# Designing a nanobody against a YgiT-type zinc finger protein

The target is a YgiT-type zinc finger domain-containing protein from Cyanophyceae.

Target sequence: MLPISQCIICSGNLKEQKLTEIVRGAGNTATLTVEALVCQKCGERYYHADVVRKLEEIKAKLERQDTDDFVLVGQSFSVN

Starting nanobody, numbered sequentially: QVQLQESGGGLVQAGGSLRLSCAASGNTSGIFFMGWYRQAPGKERELVAGIFSDGSTKYADSVKGRFTISRDNAKNTVYLQMNSLKPEDTAVYYCAVGSYSPSLGLLGVFYWGQGTQVTVSS

All structures and effects on binding described here come from computational prediction rather than laboratory measurement.

## Trial 1: Phe32Ile

The binder's Phe32, in CDR1, has no consistent contact with the target. By the model's reckoning, the Phe32Ile variant binds more weakly than the starting design, which remains the current lead. The variant cannot be placed reliably, and the contacts do not explain the loss.

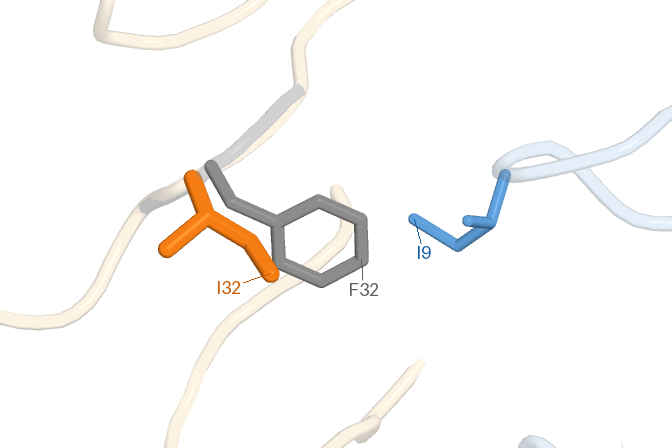
Phe32Ile near target Ile9, with the old side chain gray, the new one orange and the target blue. The close-ups each come from a single predicted structure, whose polar contacts are dashed; only those that persist from model to model count as bonds in the text.

## Trial 2: Leu104Phe/Val109Leu

In CDR3, Leu104 rests on the target's helical Leu55, Glu56 and Lys59, and Val109 on its Val52. The binder with Leu104Phe/Val109Leu is predicted to underperform the current lead. No convincing binding mode emerges; either larger side chain might crowd the helix.

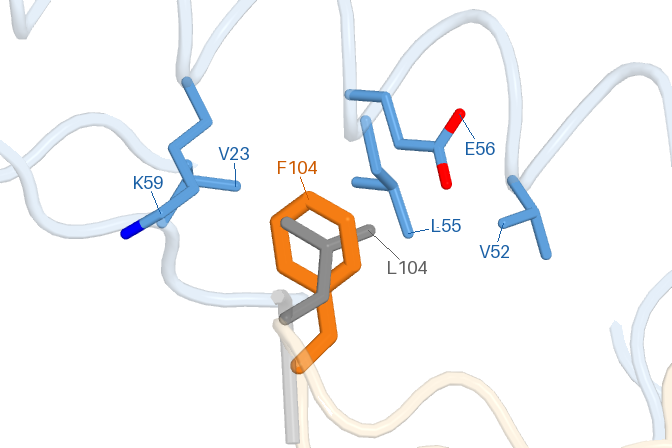
Leu104Phe with target Val52, Leu55, Glu56 and Lys59.

## Trial 3: Leu104Ile/Tyr111Phe

This pair reshapes Leu104 on the target helix and removes the hydroxyl from CDR3's Tyr111, which touches target Ala49. Swapping in both is expected to leave a weaker binder. Its placement is uncertain, and neither replacement can be blamed alone.

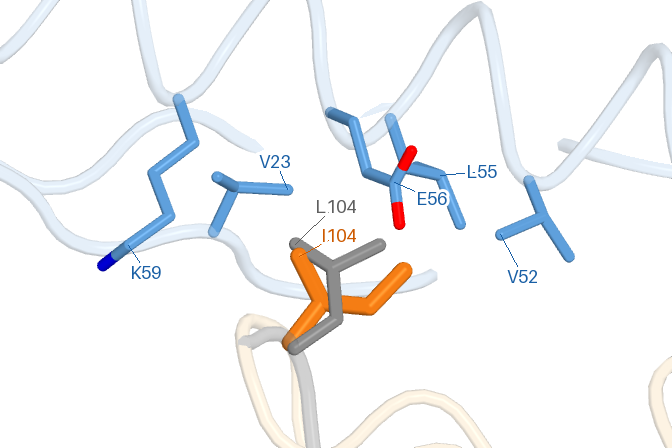
Leu104Ile with target Val52, Leu55, Glu56 and Lys59.

## Trial 4: Phe110Leu

Phe110 in CDR3 lies against target Ile8 and Tyr46 and pairs backbones with Tyr47. The model says Phe110Leu strengthens the interface, making this the current lead. Leucine keeps both tyrosine contacts, trades Ile8 for target Leu2 and adds a backbone hydrogen bond to Ala49. A smaller hydrophobic side chain may let the backbones settle together more easily.

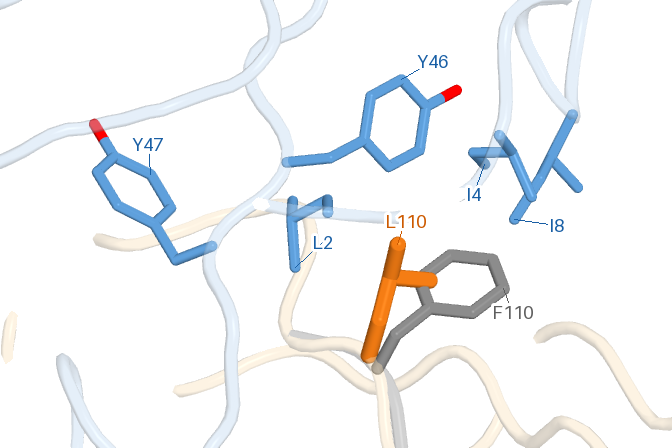
Phe110Leu among target Leu2, Ile4, Ile8, Tyr46 and Tyr47.

## Trial 5: Val109His

The binder's Val109 sits against target Val52. If Val109His is applied, predicted binding falls far below the current lead's. No dependable complex is found, perhaps because a bulkier, polar ring suits this nonpolar spot poorly.

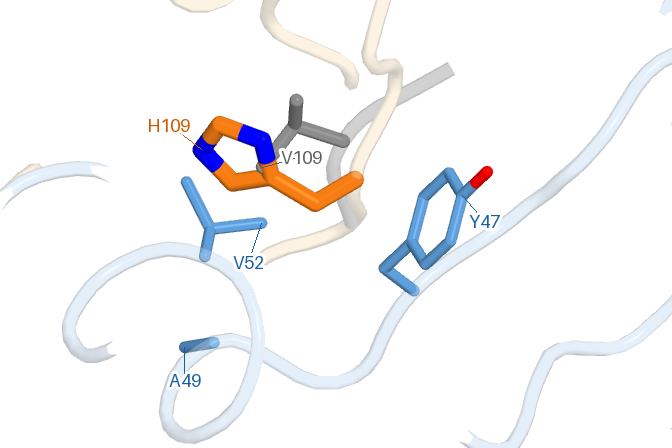
Val109His beside target Tyr47, Ala49 and Val52.

## Trial 6: Lys58Val

Lys58 in CDR2 hydrogen-bonds to target Ser11 and the Ile8 backbone. With Lys58Val included, the binder is expected to trail the current lead badly. Its position is unresolved, but valine's side chain cannot donate those bonds, a likely cause.

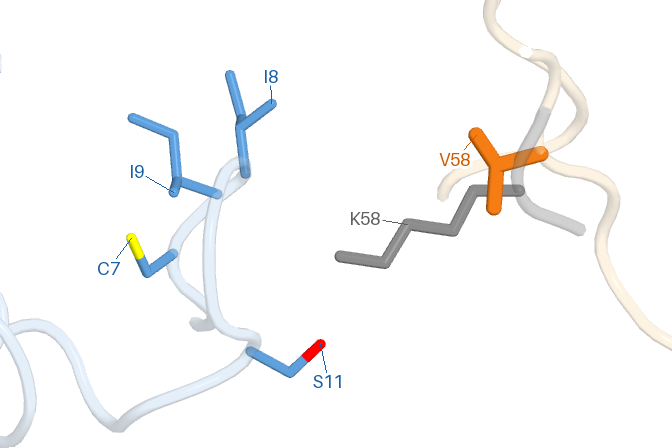
Lys58Val near target Cys7, Ile8, Ile9 and Ser11.

## Trial 7: Gly108Gln

Gly108 in CDR3 offers only a backbone hydrogen bond with target Tyr47. By the model's reckoning, Gly108Gln binds more strongly than the current lead, and it is carried forward. Glutamine keeps that bond, lies against target Tyr46 and hydrogen-bonds to target Glu44, probably using surface that glycine left bare. Nearby, binder Leu107 takes over the Tyr47 contact from Leu106, and Val109 reaches target Ala49.

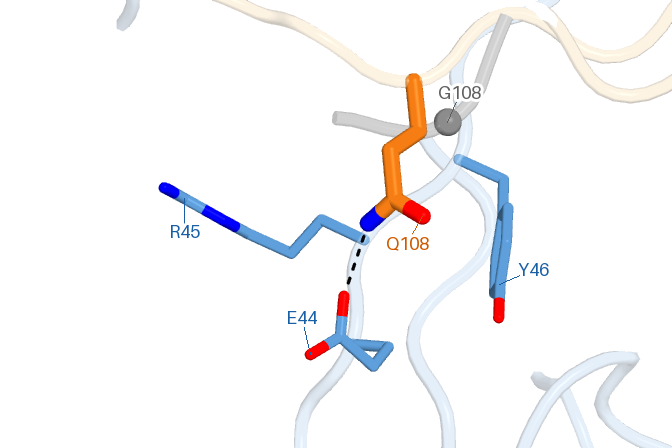
Gly108Gln with target Glu44, Arg45 and Tyr46.

## Trial 8: Phe52Met/Leu104Lys

Phe52 in CDR2 touches target Ile8, while Leu104 now covers target Val52, Leu55 and Glu56. The binder with Phe52Met/Leu104Lys is predicted to underperform the current lead. Methionine still reaches Ile8, but lysine leaves the helix and only grazes target Val23. Lost hydrophobic packing is a plausible cause, though the replacements are not separated.

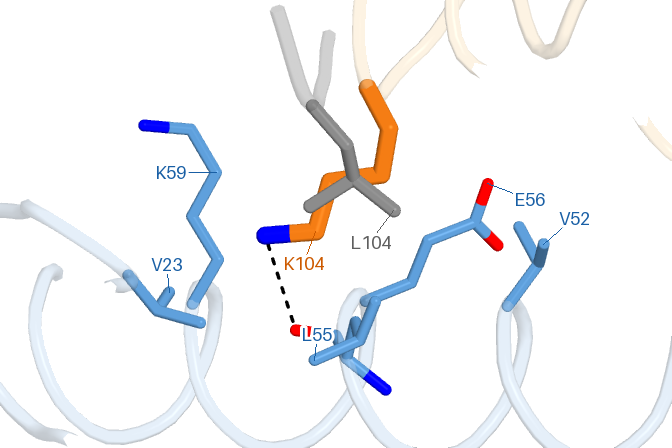
Leu104Lys with target Val23, Val52, Leu55 and Glu56.

## Trial 9: Val109Thr

The binder's Val109 now nestles against target Ala49 and Val52. Swapping in threonine is expected to leave a far weaker binder than the current lead. Both contacts survive and others appear, including a hydrogen bond from binder Ser101 to target Glu56, so the contacts do not explain it. Burying a hydroxyl in place of a methyl may be costly.

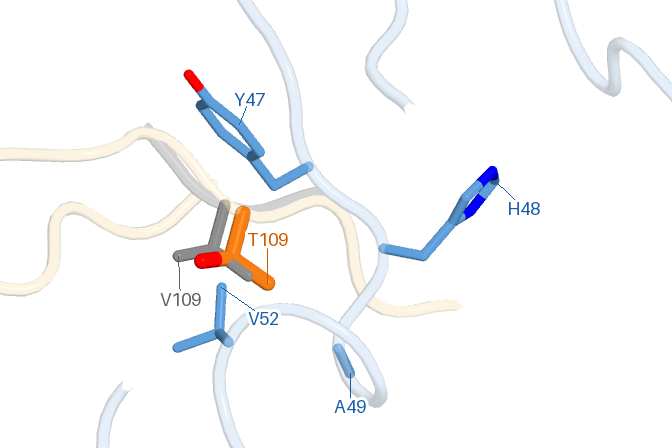
Val109Thr beside target Tyr47, His48, Ala49 and Val52.

## Trial 10: Ser101Trp/Val109Ile

Ser101 in CDR3 only brushes target Val52 and Glu56, while Val109 meets Ala49 and Val52 on that helix. The model says Ser101Trp/Val109Ile greatly weakens the interface relative to the current lead. It finds no trustworthy arrangement; added bulk at either position could be responsible.

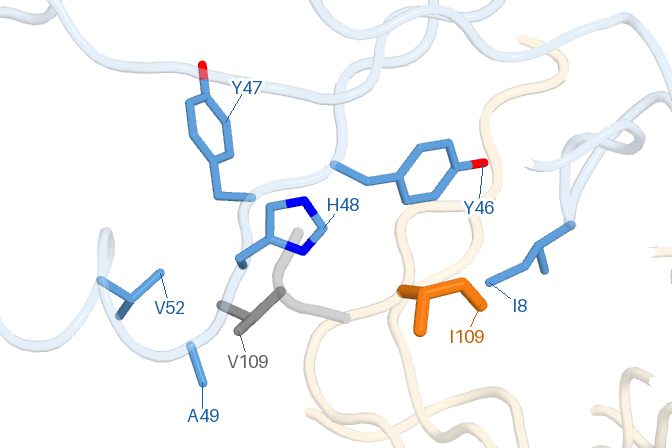
Val109Ile, laid onto the earlier design's pose, near target Tyr47, Ala49 and Val52.

## Trial 11: Leu104Val/Leu107Ile/Leu110Phe

Three CDR3 leucines change: Leu104 on the target helix, Leu107 on target Tyr47, and Leu110 on Tyr46 and the Tyr47 backbone. With all three applied, computed binding drops far below the current lead's. Each position still touches the target, and Phe110 adds target Ile4 and Ile8, so the contacts offer little explanation. Undoing trial 4 probably contributes, and the beta-branched residues may strain the loop.

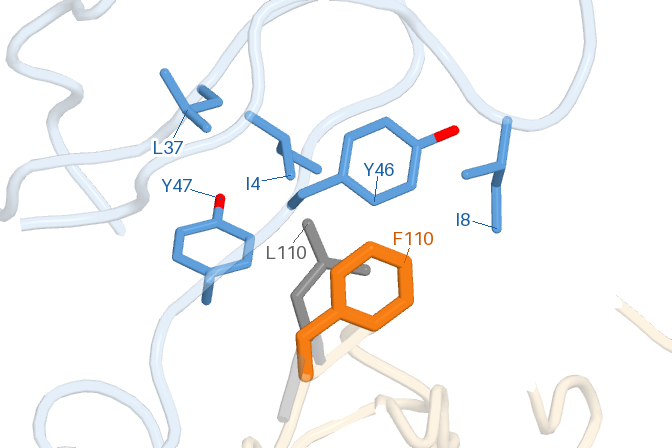
Leu110Phe among target Ile4, Ile8, Tyr46 and Tyr47.

## Trial 12: Gln108Pro/Leu110Trp

The binder's Gln108 and Leu110 both touch target Tyr46 and pair with the Tyr47 backbone; Gln108 also bonds to target Glu44. Carrying Gln108Pro/Leu110Trp, the binder is predicted to fall far short of the current lead. It has no well-defined placement. Proline lacks the amide hydrogen used in strand pairing, and tryptophan may be too large.

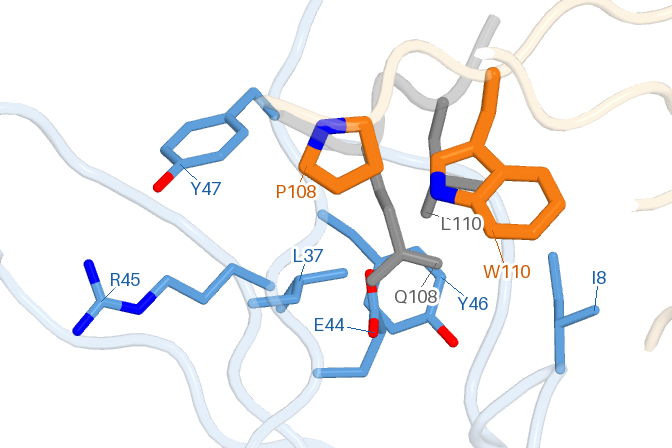
Gln108Pro/Leu110Trp with target Ile8, Glu44, Tyr46 and Tyr47.

## Trial 13: Phe33Leu

Phe33 in CDR1 presses against target Ile8. By the model's reckoning, the Phe33Leu variant is a much weaker binder than the current lead. Leucine still touches Ile8, now joined by framework Tyr37, so the cause is not obvious. The broader ring may simply cover Ile8 better.

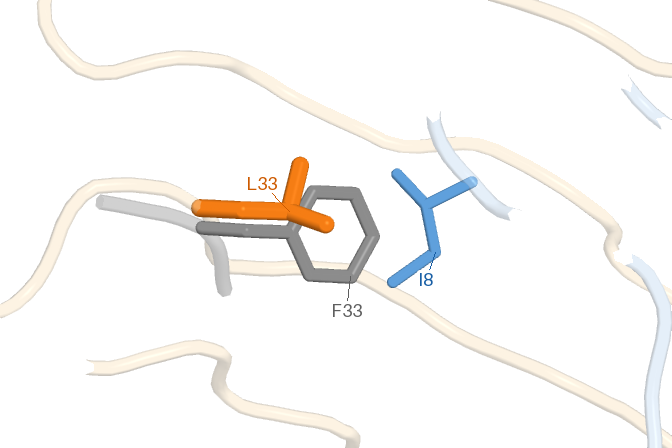
Phe33Leu beside target Ile8.

## Trial 14: Gln108Pro/Leu110Glu

Binder Gln108 and Leu110, lying along target Tyr46 and Tyr47, change again. The binder with Gln108Pro/Leu110Glu is predicted to underperform the current lead by a wide margin. Its binding mode is uncertain. Proline may disrupt the backbone pairing, while glutamate would bring charge into a hydrophobic patch.

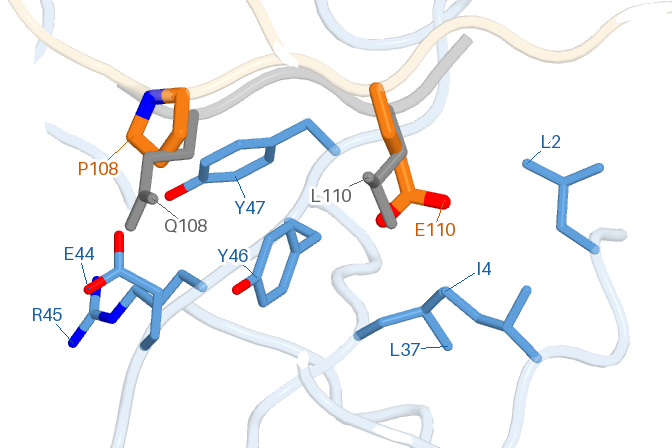
Gln108Pro/Leu110Glu with target Ile4, Leu37, Glu44, Tyr46 and Tyr47.

## Trial 15: Gly30Asn/Leu107Arg

Gly30 in CDR1 has no lasting target contact, and Leu107 leans on target Tyr47. Swapping in Gly30Asn/Leu107Arg is expected to give a stronger binder, which becomes the current lead. Arginine lies across target Tyr47 and Leu55, forms a salt bridge with Glu21 and hydrogen-bonds to the Ile22 backbone. Asn30 finds no regular partner, so arginine is the likelier contributor, although it is not tested alone.

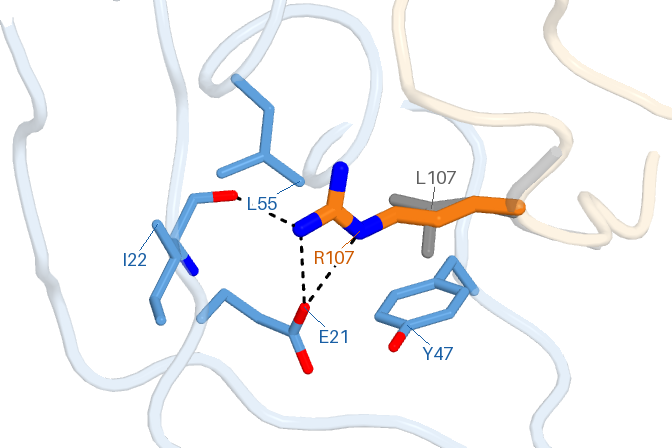
Leu107Arg with target Glu21, Ile22, Tyr47 and Leu55.

## Trial 16: Tyr100Leu/Ser103Arg/Leu106Gly

In CDR3, Tyr100 and Leu106 make no persistent target contact, and Ser103 skims target Glu56 and Lys59. The model says the three replacements together strengthen the interface, and all join the current lead. Arg103 runs along Lys59 and forms a salt bridge with target Glu63, while binder Ser101 gains a hydrogen bond to Glu56. Leu100 and Gly106 stay disengaged. The charge pair may explain the gain, but so might a change in loop shape.

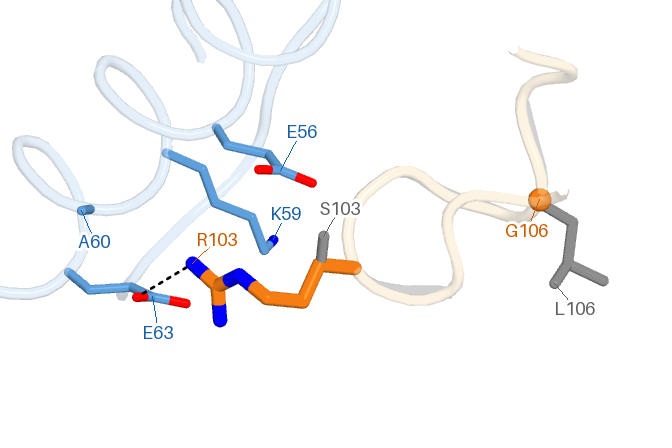
Ser103Arg/Leu106Gly near target Glu56, Lys59, Ala60 and Glu63.

## Trial 17: Arg107Leu/Gln108Asp

Binder Arg107 engages target Glu21, Ile22, Tyr47 and Leu55, and Gln108 follows the target strand from Glu44 to Tyr47. If Arg107Leu/Gln108Asp is applied to the current lead, predicted binding goes down sharply. Leucine keeps only Tyr47. Aspartate holds Tyr46 and Tyr47 but sets its negative charge beside target Glu44, and framework Arg45 loses a backbone bond to target Ser5. The lost salt bridge and the repulsion may both matter.

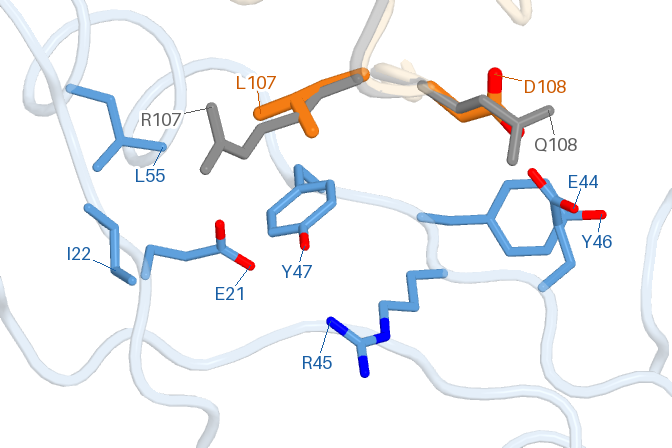
Arg107Leu/Gln108Asp with target Glu21, Ile22, Glu44, Tyr46 and Tyr47.

## What this target wants from a binder

The best design, from trial 16, carries Gly30Asn/Tyr100Leu/Ser103Arg/Leu106Gly/Leu107Arg/Gly108Gln/Phe110Leu. It is predicted to bind far better than the start, with moderate confidence in the modelled interface.

Final sequence: QVQLQESGGGLVQAGGSLRLSCAASGNTSNIFFMGWYRQAPGKERELVAGIFSDGSTKYADSVKGRFTISRDNAKNTVYLQMNSLKPEDTAVYYCAVGSLSPRLGGRQVLYWGQGTQVTVSS

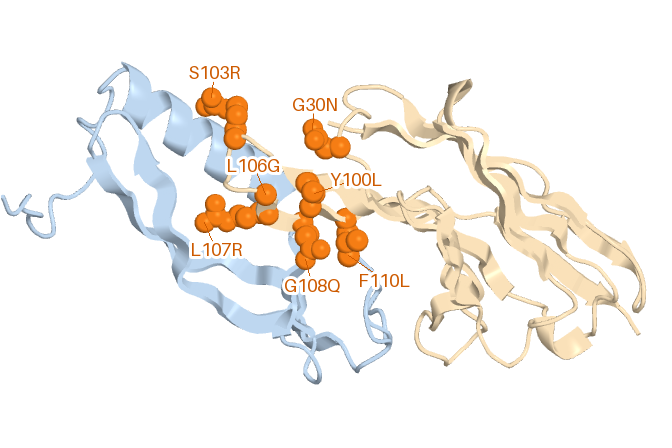
The final complex, with the target pale blue, the binder pale orange and side chains that differ from the start as orange spheres.

The predictions favor a CDR3 that pairs with the backbone of target Tyr47 through binder positions 108 and 110, with a neutral, hydrogen-bonding glutamine at the first and leucine rather than phenylalanine at the second. Between them they favor small, nonpolar Val109; every variant that changes it fares worse. Arginines at binder positions 103 and 107 complement target Glu63 and Glu21, and Leu104 covers the helix, although the evidence for all three comes from combined replacements.

At the target's N-terminal loop, the predictions favor keeping the binder's aromatic Phe33 against Ile8 and its Lys58 as a hydrogen-bond donor. They argue against polarity at binder position 109 and, less directly, against extra bulk at 109, proline or negative charge at 108, and tryptophan or glutamate at 110. Even Phe32, with no consistent contact in the starting design, appears worth keeping.